# Editing a nanobody against ribosomal protein uL23

The target was uL23, a protein of the large ribosomal subunit, from Thermoprotei. The sequence used may represent a single domain of it.

Target sequence: MSVIRRFVLTEKALMLAEKENKITIIVDRSATKGVIKEQVEKLYGVKVEKVNTLITSRGEKKAIVKLAKENNAFDLLSRLGLL

The binder was a 118-residue nanobody (VHH), numbered here sequentially along its chain rather than by an antibody scheme.

Starting sequence: EVQLVESGGGLVQPGGSLRLSCAASDYTGVFDIMGWYRQAPGKGREFVAAIFSSGSTFYADSVKGRFTISRDNSKNTVYLQMNSLRAEDTAVYYCAAADRDASGFDYWGQGTQVTVSS

Predicted structure:
């Protein structure tokens, strides 16, 4: 279905979720910020404020996705059974 | 092969306490993260608490202030101190662990039953 491959659940990623309302995901290299925003909103029923992307040293595209204030990133991860 | 084995479950009255332990076997490293999940009958698995090898902890809102997670990295063991137990805490508690860069937990225990009943 989606360009979203997996969630990143490192210590830093969980701190971002708790402190800055951001989730961290690995996405297809070809995914644009707009597509990532659309799919996160559609799949998880949230509103996205901002998407930042970078390419990791392993060649994967990582997206740091800030959710709108009416959504809680840590609660989202917990509801999804991710942590 | 790596095995996680939980212990310490049992029957306890409301307001009581239990301490769960989970030890890993056949693993020579230190897990990046260890944690506890629970599943009540007829419900989905629910996050309870997690602890990183650094000591950083995270808790579900429903258990904050009542449960404390800790770990002993030298023994690859994680603990859950459960105080002020309530009937809603009744569940099978599962230990979980993952290596660095995990997108979820790689290893799961078989579960230990915790029952809170008068």
């Amino acid at each position: 279905m989606s360009v979203i491959r997996r969630f990143v659940l490192t210590e830093k990623a969980l701190m971002l979720a708790e402190k800055e309302n951001k989730i961290t995901i690995i996405v297809d290299r070809s995914a644009t910020k707009g597509v990532i925003k659309e799919q996160v909103e559609k799949l998880y029923g949230v509103k996205v404020e901002k998407v930042n992307t970078l390419i990791t040293s392993r060649g994967e595209k990582k997206a740091i996705v800030k959710l709108a204030k009416e959504n809680n990133a840590f609660d989202l991860l917990s509801r999804l059974g991710l942590l | 092969e790596v095995q996680l084995v939980e212990s310490g479950g049992g029957l306890v009255q409301p307001g009581g306490s239990l301490r769960l332990s989970c030890a890993a076997s056949d693993y020579t490293g230190v897990f990046d993260i260890m944690g506890w999940y629970r599943q009540a009958p007829g419900k989905g698995r629910e996050f309870v608490a997690a602890i990183f090898s650094s000591g950083s902890t995270f808790y579900a809102d429903s258990v904050k202030g009542r449960f404390t997670i800790s770990r002993d990295n030298s023994k690859n063991t994680v603990y859950l101190q459960m105080n002020s137990l309530r009937a809603e805490d009744t569940a099978v508690y599962y230990c979980a662990a993952a290596d660095r860069d995990a997108s979820g937990f790689d290893y799961w225990g078989q579960g230990t039953q915790v029952t809170v009943s008068s």

All structures and effects on binding described here were computed, not measured.

The site combined helical target residues (E11, L14, M15, E18, F74 and D75) with loop residues (L9, T10 and L83), placing hydrophobic side chains beside acidic ones. In the starting model, the binder's CDR2 met this surface through F52, S54, S56 and F58. Framework residues Y37 and F47 and CDR3 residue F105 lay against target L83, and binder S103 touched target R6.

Each variant was made from the best design so far, called the incumbent, and compared with it. The starting design was the first incumbent.

## S54→G

Predicted binding was essentially unchanged by S54→G. The CDR2 serine had hydrogen-bonded to target E11, whereas glycine made no steady contact, and binder F47 also lost its packing against target L83. The hydrogen bond therefore seemed dispensable, perhaps because an exposed hydroxyl and carboxylate can bond to water nearly as well as to each other. The edit was not kept.

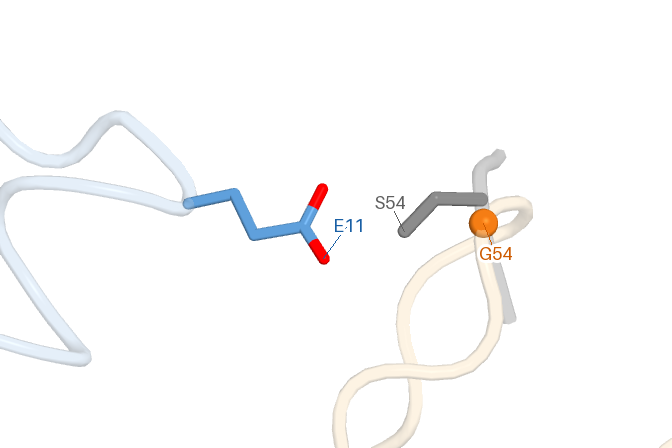
S54→G beside target E11, with the old side chain in gray, the new one in orange and target residues in blue. Each close-up shows one of several predicted models, with close polar atoms joined by dashes; only those that persist from model to model count as bonds in the text.

## F52→R

With F52→R, predicted affinity fell. The CDR2 phenylalanine had packed against target T10, E11 and L14, but the variant could not be placed confidently on the target. Although arginine can pair with glutamate, it probably made a poor substitute for a ring lying against leucine. F52 stayed.

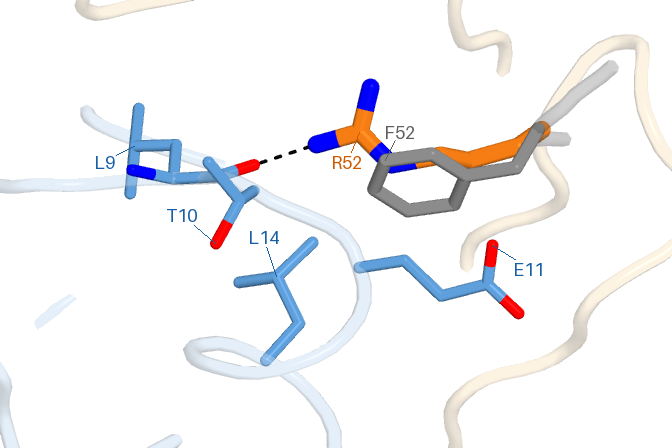
F52→R with target L9, T10, E11 and L14.

## F58→K/S103→A

The pair F58→K/S103→A weakened predicted binding. F58, in CDR2, had covered target L14, M15, E18 and F74, while S103, in CDR3, had touched target R6. No reliable pose emerged for the variant. Putting a charge on that largely hydrophobic patch was a plausible cause, though the two edits could not be separated. Both were dropped.

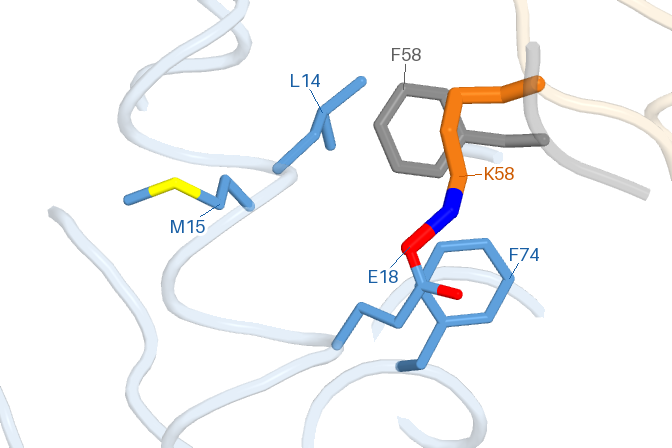
F58→K with target L14, M15, E18 and F74.

## T28→P/S56→T

T28→P/S56→T left predicted affinity about where it was. Position 28, in CDR1, had no steady target contact as either residue. In CDR2, T56 retained the serine's hydrogen bond and packing with target E11 and also reached M15. Threonine keeps the hydroxyl and adds a methyl group, which the site apparently accommodated without a net gain for the pair. The incumbent stood.

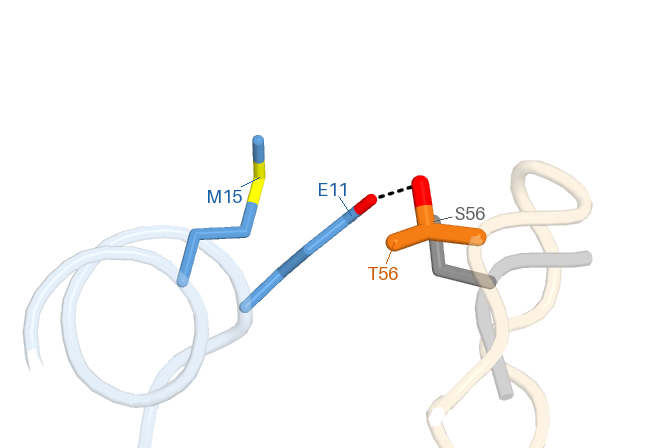
S56→T with target E11 and M15.

## S54→K/F58→M

Predicted binding was weaker for S54→K/F58→M. The incumbent's S54 had bonded to target E11, and its F58 had rested on L14, M15, E18 and F74. The variant's placement was too uncertain to show whether lysine reached E11 or methionine filled the ring's space. Either edit could have been responsible, and neither was kept.

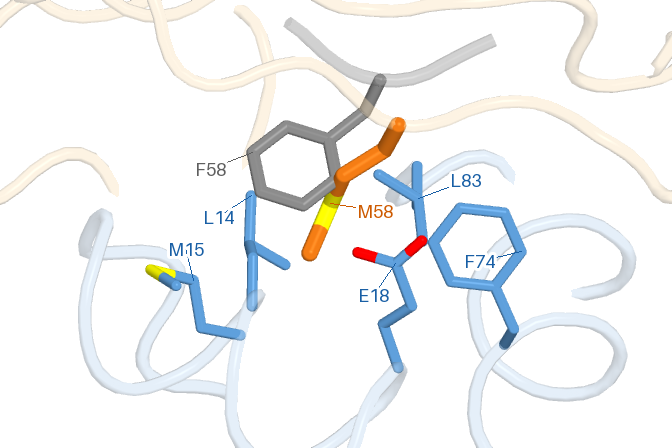
F58→M with target L14, M15, E18, F74 and L83.

## I33→F/S54→D

Affinity was predicted to fall with I33→F/S54→D. I33, in CDR1, had only grazed target L14, and S54 had donated a hydrogen bond to E11. Here too, no dependable pose was obtained. Aspartate could have repelled E11, or the larger ring could have crowded the interface, but these remained conjectures. The incumbent was retained.

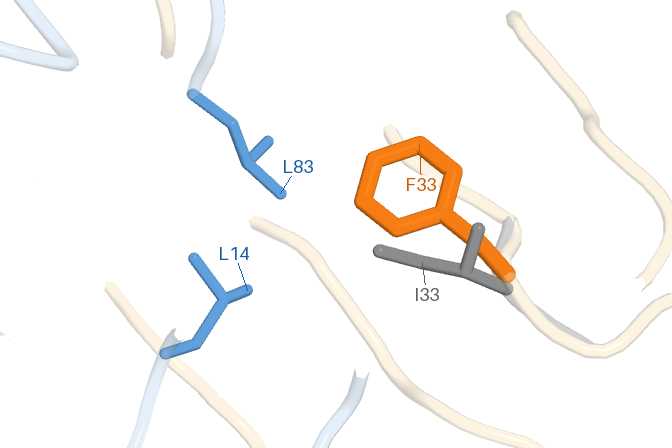
I33→F with target L14 and L83, the variant laid onto the earlier design's pose.

## F58→M

On its own, F58→M lowered predicted affinity. The phenylalanine's packing against target L14, M15, E18 and F74 gave way to a complex with no well-defined arrangement. This edit alone could thus account for the earlier loss with S54→K/F58→M. Since methionine is also hydrophobic, the patch seemed to need something more, probably the broad, rigid face of a ring. F58 stayed.

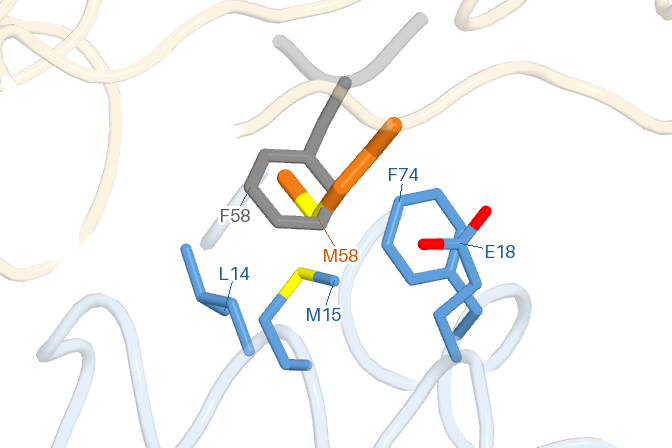
F58→M with target L14, M15, E18 and F74.

## I33→R/A102→G

I33→R/A102→G made predicted binding far stronger. The edited residues themselves touched the target only lightly. In CDR1, position 33 shifted from grazing target L14 to grazing L9, and in CDR3, position 102 moved from the edge of target F7 to L9 and T10.

Elsewhere, binder D101 gained a hydrogen bond to the backbone of target E11, while binder S56 lost its packing on that residue. Glycine may have let CDR3 bend into a better position, or arginine may have helped hold the loop there. Neither edit could be credited alone, and both were carried forward in the new incumbent.

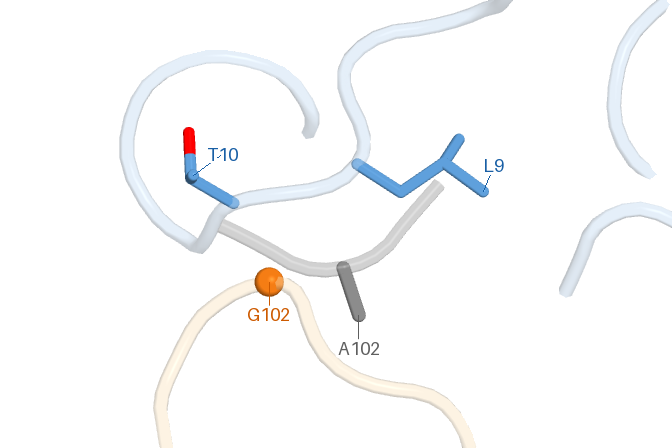
A102→G with target L9 and T10.

## D101→G

Predicted affinity fell after D101→G. The CDR3 aspartate had packed against target T10 and bonded to the E11 backbone, whereas glycine held no steady contact. Binder R33 gained a hydrogen bond to the target L9 backbone, and binder F52 and S56 regained packing on T10 and E11 respectively, but these did not compensate. A carboxylate is a good acceptor for a backbone NH, which may explain why an acid suited this spot despite the nearby glutamate. D101 was retained.

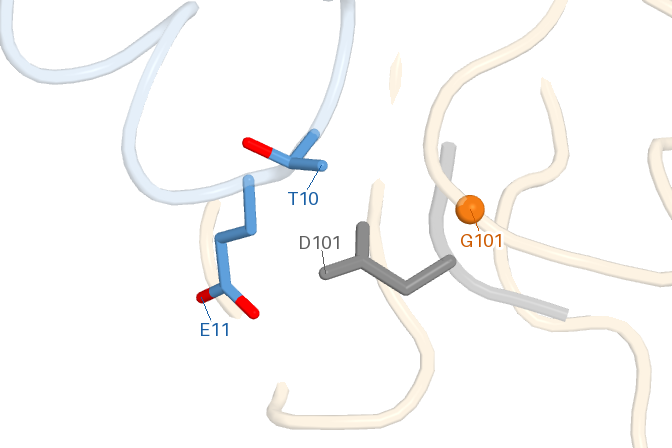
D101→G with target T10 and E11.

## D101→G/G102→R

The variant D101→G/G102→R was also predicted to bind more weakly. Both CDR3 positions lost steady contact with the target, giving up D101's hold on T10 and the E11 backbone and G102's light touch on L9 and T10. Binder S56 again packed on E11. Because removing D101 had already been harmful, the result showed only that arginine at 102 did not rescue it. Neither edit was adopted.

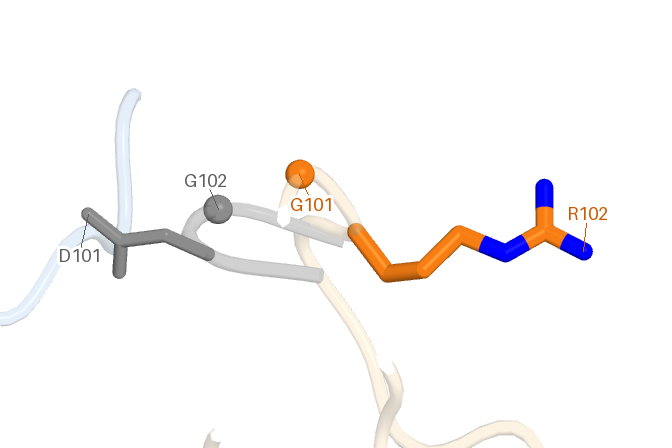
D101→G/G102→R, with the old binder laid onto the new pose and no target residue close enough to be drawn.

## F52→W

F52→W brought a large fall in predicted affinity. Tryptophan packed against target E11 and L14 just as phenylalanine had, and binder F105 gained contact with target L83. These contacts did not explain the loss. One possibility was that the larger ring fitted the same neighbors less well. The incumbent kept F52.

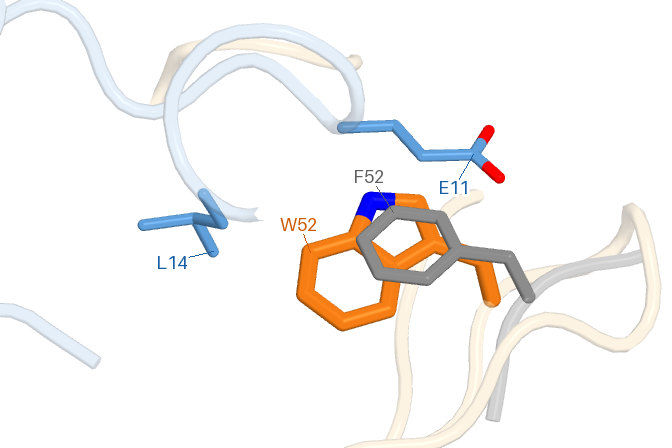
F52→W with target E11 and L14.

## D32→H

Predicted binding grew stronger with D32→H. The CDR1 aspartate had made no steady target contact, and histidine just brushed target E11. So faint a contact was unlikely to be the whole explanation, and removing a negative charge near the glutamate may have mattered more. This variant became the incumbent.

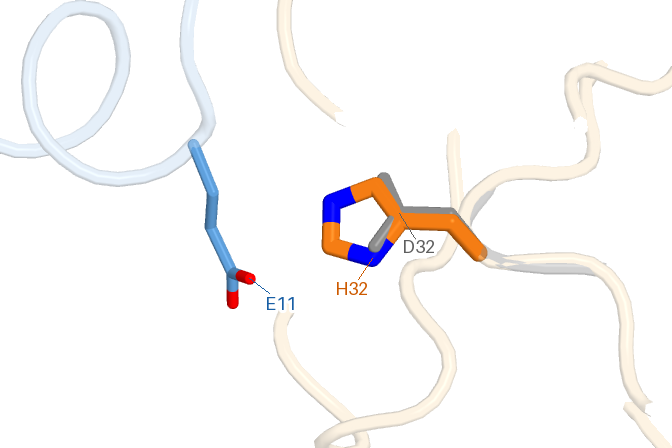
D32→H beside target E11.

## F58→Q/G102→F

For F58→Q/G102→F, predicted binding was much weaker. Q58 still packed on target M15, E18 and F74, but met L14 through a backbone hydrogen bond instead of packing. F102 grazed only L9, where glycine had also reached T10. Binder D101 exchanged its bond to the E11 backbone for a backbone-to-backbone bond with T10, while binder R33 and F105 gained packing on target L14 and L83 respectively.

The new contacts evidently did not make up for what was lost. The missing ring at 58, a disturbed CDR3 or both could have caused the decline, and the pair was discarded.

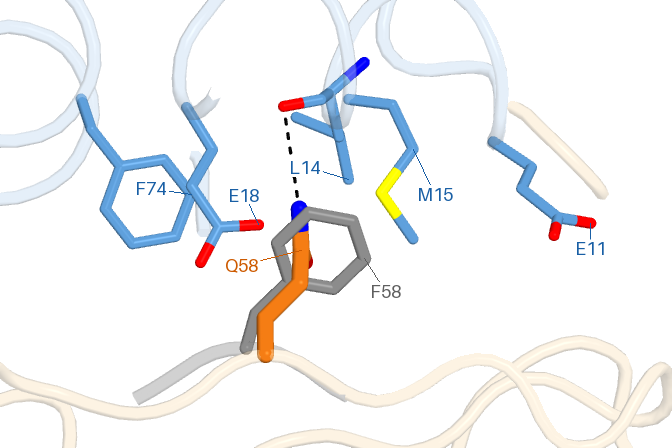
F58→Q with target E11, L14, M15, E18 and F74.

## F52→L

Predicted affinity dropped steeply with F52→L. Leucine still packed on target E11 and L14, but other contacts shifted. Binder D101 lost its bond to the E11 backbone, and binder Y37 left target L83, which instead took a backbone hydrogen bond from R33 and packing from F105. Together with the arginine and tryptophan results, this suggested that the particular shape of phenylalanine helped seat the interface. The edit was rejected.

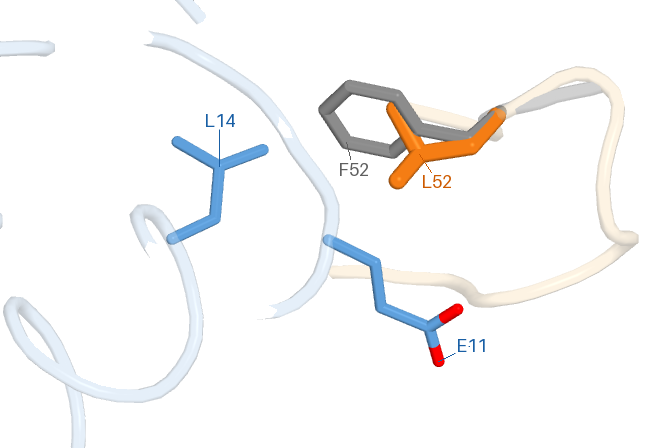
F52→L with target E11 and L14, the old binder laid onto the new pose.

## S53→V/F105→G

With S53→V/F105→G, predicted affinity rose. Neither position 53 in CDR2 nor position 105 in CDR3 had steady target contact in the incumbent or the variant, so the contacts offered no explanation. An indirect effect on loop shape was possible, but it could not be assigned to either edit. Both passed into the new incumbent.

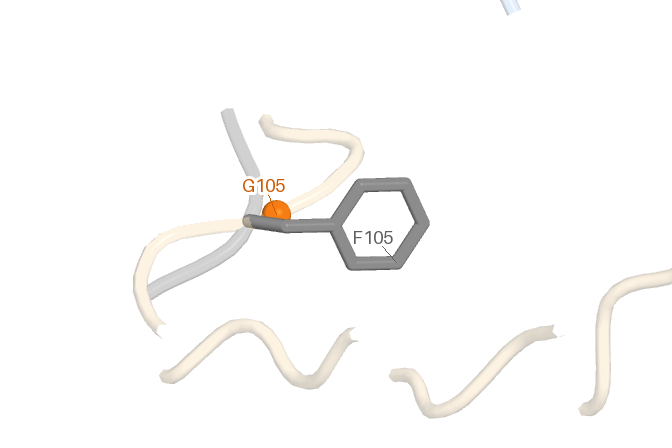
F105→G, with no target residue close enough to be drawn.

## F52→S/T57→H

F52→S/T57→H gave weaker predicted binding. Serine formed a hydrogen bond to target E11 but gave up the ring's packing on E11 and L14. Position 57, also in CDR2, only skimmed target E18 as either threonine or histidine. The lost packing was the likelier cause, given the other results at 52, although histidine was not tested alone. The incumbent was unchanged.

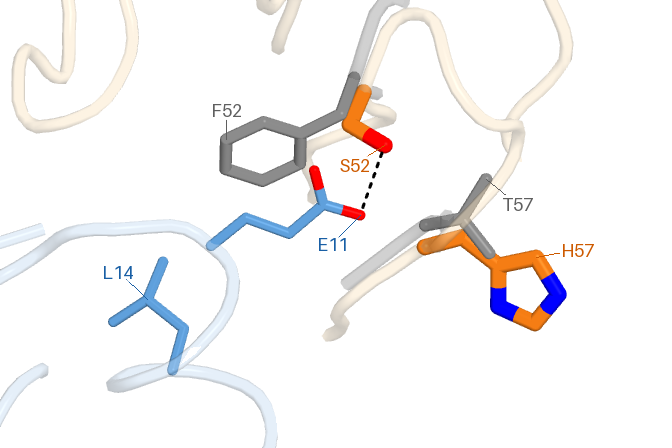
F52→S/T57→H with target E11 and L14.

## S54→F/S56→D

Binding was predicted to weaken with S54→F/S56→D. Both CDR2 serines had hydrogen-bonded to target E11. F54 made no steady contact, and D56 packed against E11, bringing two negative charges together. Repulsion was a reasonable suspect, as was losing both hydroxyls at once. The serines stayed.

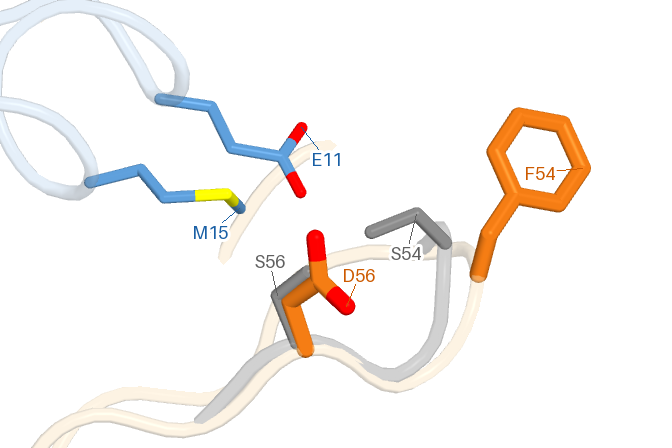
S54→F/S56→D with target E11 and M15.

## S54→T

S54→T made no appreciable difference to predicted affinity. Threonine preserved the hydrogen bond to target E11 and added packing against it. Like the earlier glycine result, this suggested that position 54 accepted small, uncharged residues with little preference among them. The incumbent remained.

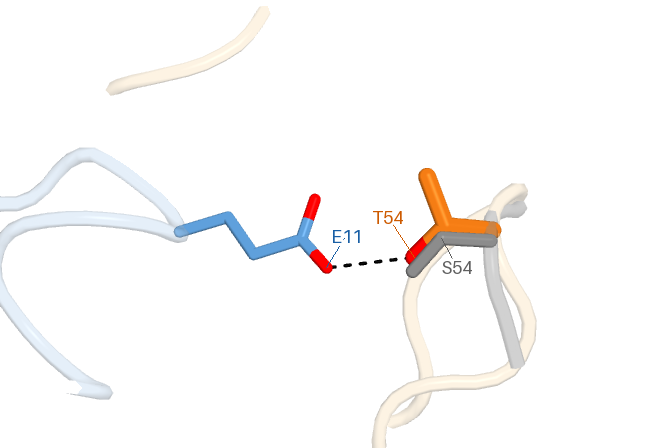
S54→T beside target E11.

## The final design

The best design overall carried D32→H/I33→R/S53→V/A102→G/F105→G and was predicted to bind far more strongly than the start.

Final sequence: EVQLVESGGGLVQPGGSLRLSCAASDYTGVFHRMGWYRQAPGKGREFVAAIFVSGSTFYADSVKGRFTISRDNSKNTVYLQMNSLRAEDTAVYYCAAADRDGSGGDYWGQGTQVTVSS

Its interface was modelled with confidence. CDR2 still packed against the target through F52 and F58 and bonded to E11 through both serines, while D101 in CDR3 held target T10 and the E11 backbone. In the framework, F47 packed on target F74 and L83, Y37 packed on L83 and bonded to its backbone, and K64 formed a salt bridge with target E18. Binder D61 remained near the like-charged target D75, as at the start.

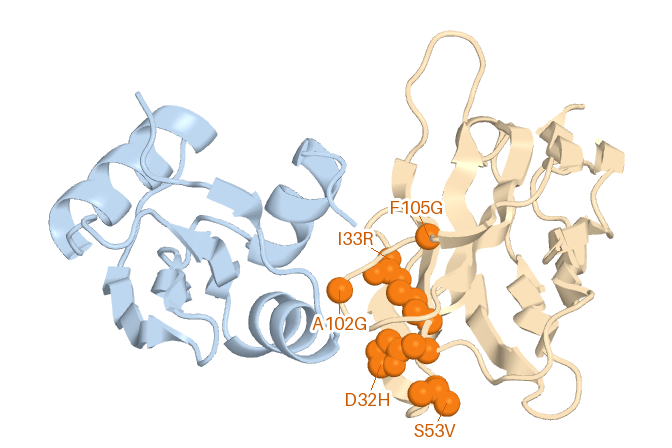
The whole final complex, with the target in pale blue, the binder in pale orange and side chains that differ from the start as orange spheres.

## What this target wants from a binder

The predictions favored phenylalanine at binder position 52, against target E11 and L14, and at 58, across L14, M15, E18 and F74. Every variant replacing either ring fared worse, even when the replacement was hydrophobic. They also favored aspartate at 101, reaching the E11 backbone, in a design that carried R33 and G102 together. Binder Y37, F47 and K64 completed the modelled interface, but their importance was not tested.

Around target E11, the predictions favored histidine over aspartate at binder position 32 and small, uncharged residues at 54 and 56. V53 and G105 helped as a pair without steady contact of their own. The changes to avoid were replacing either CDR2 phenylalanine, removing D101 and, more tentatively, placing an acid beside the E11 side chain.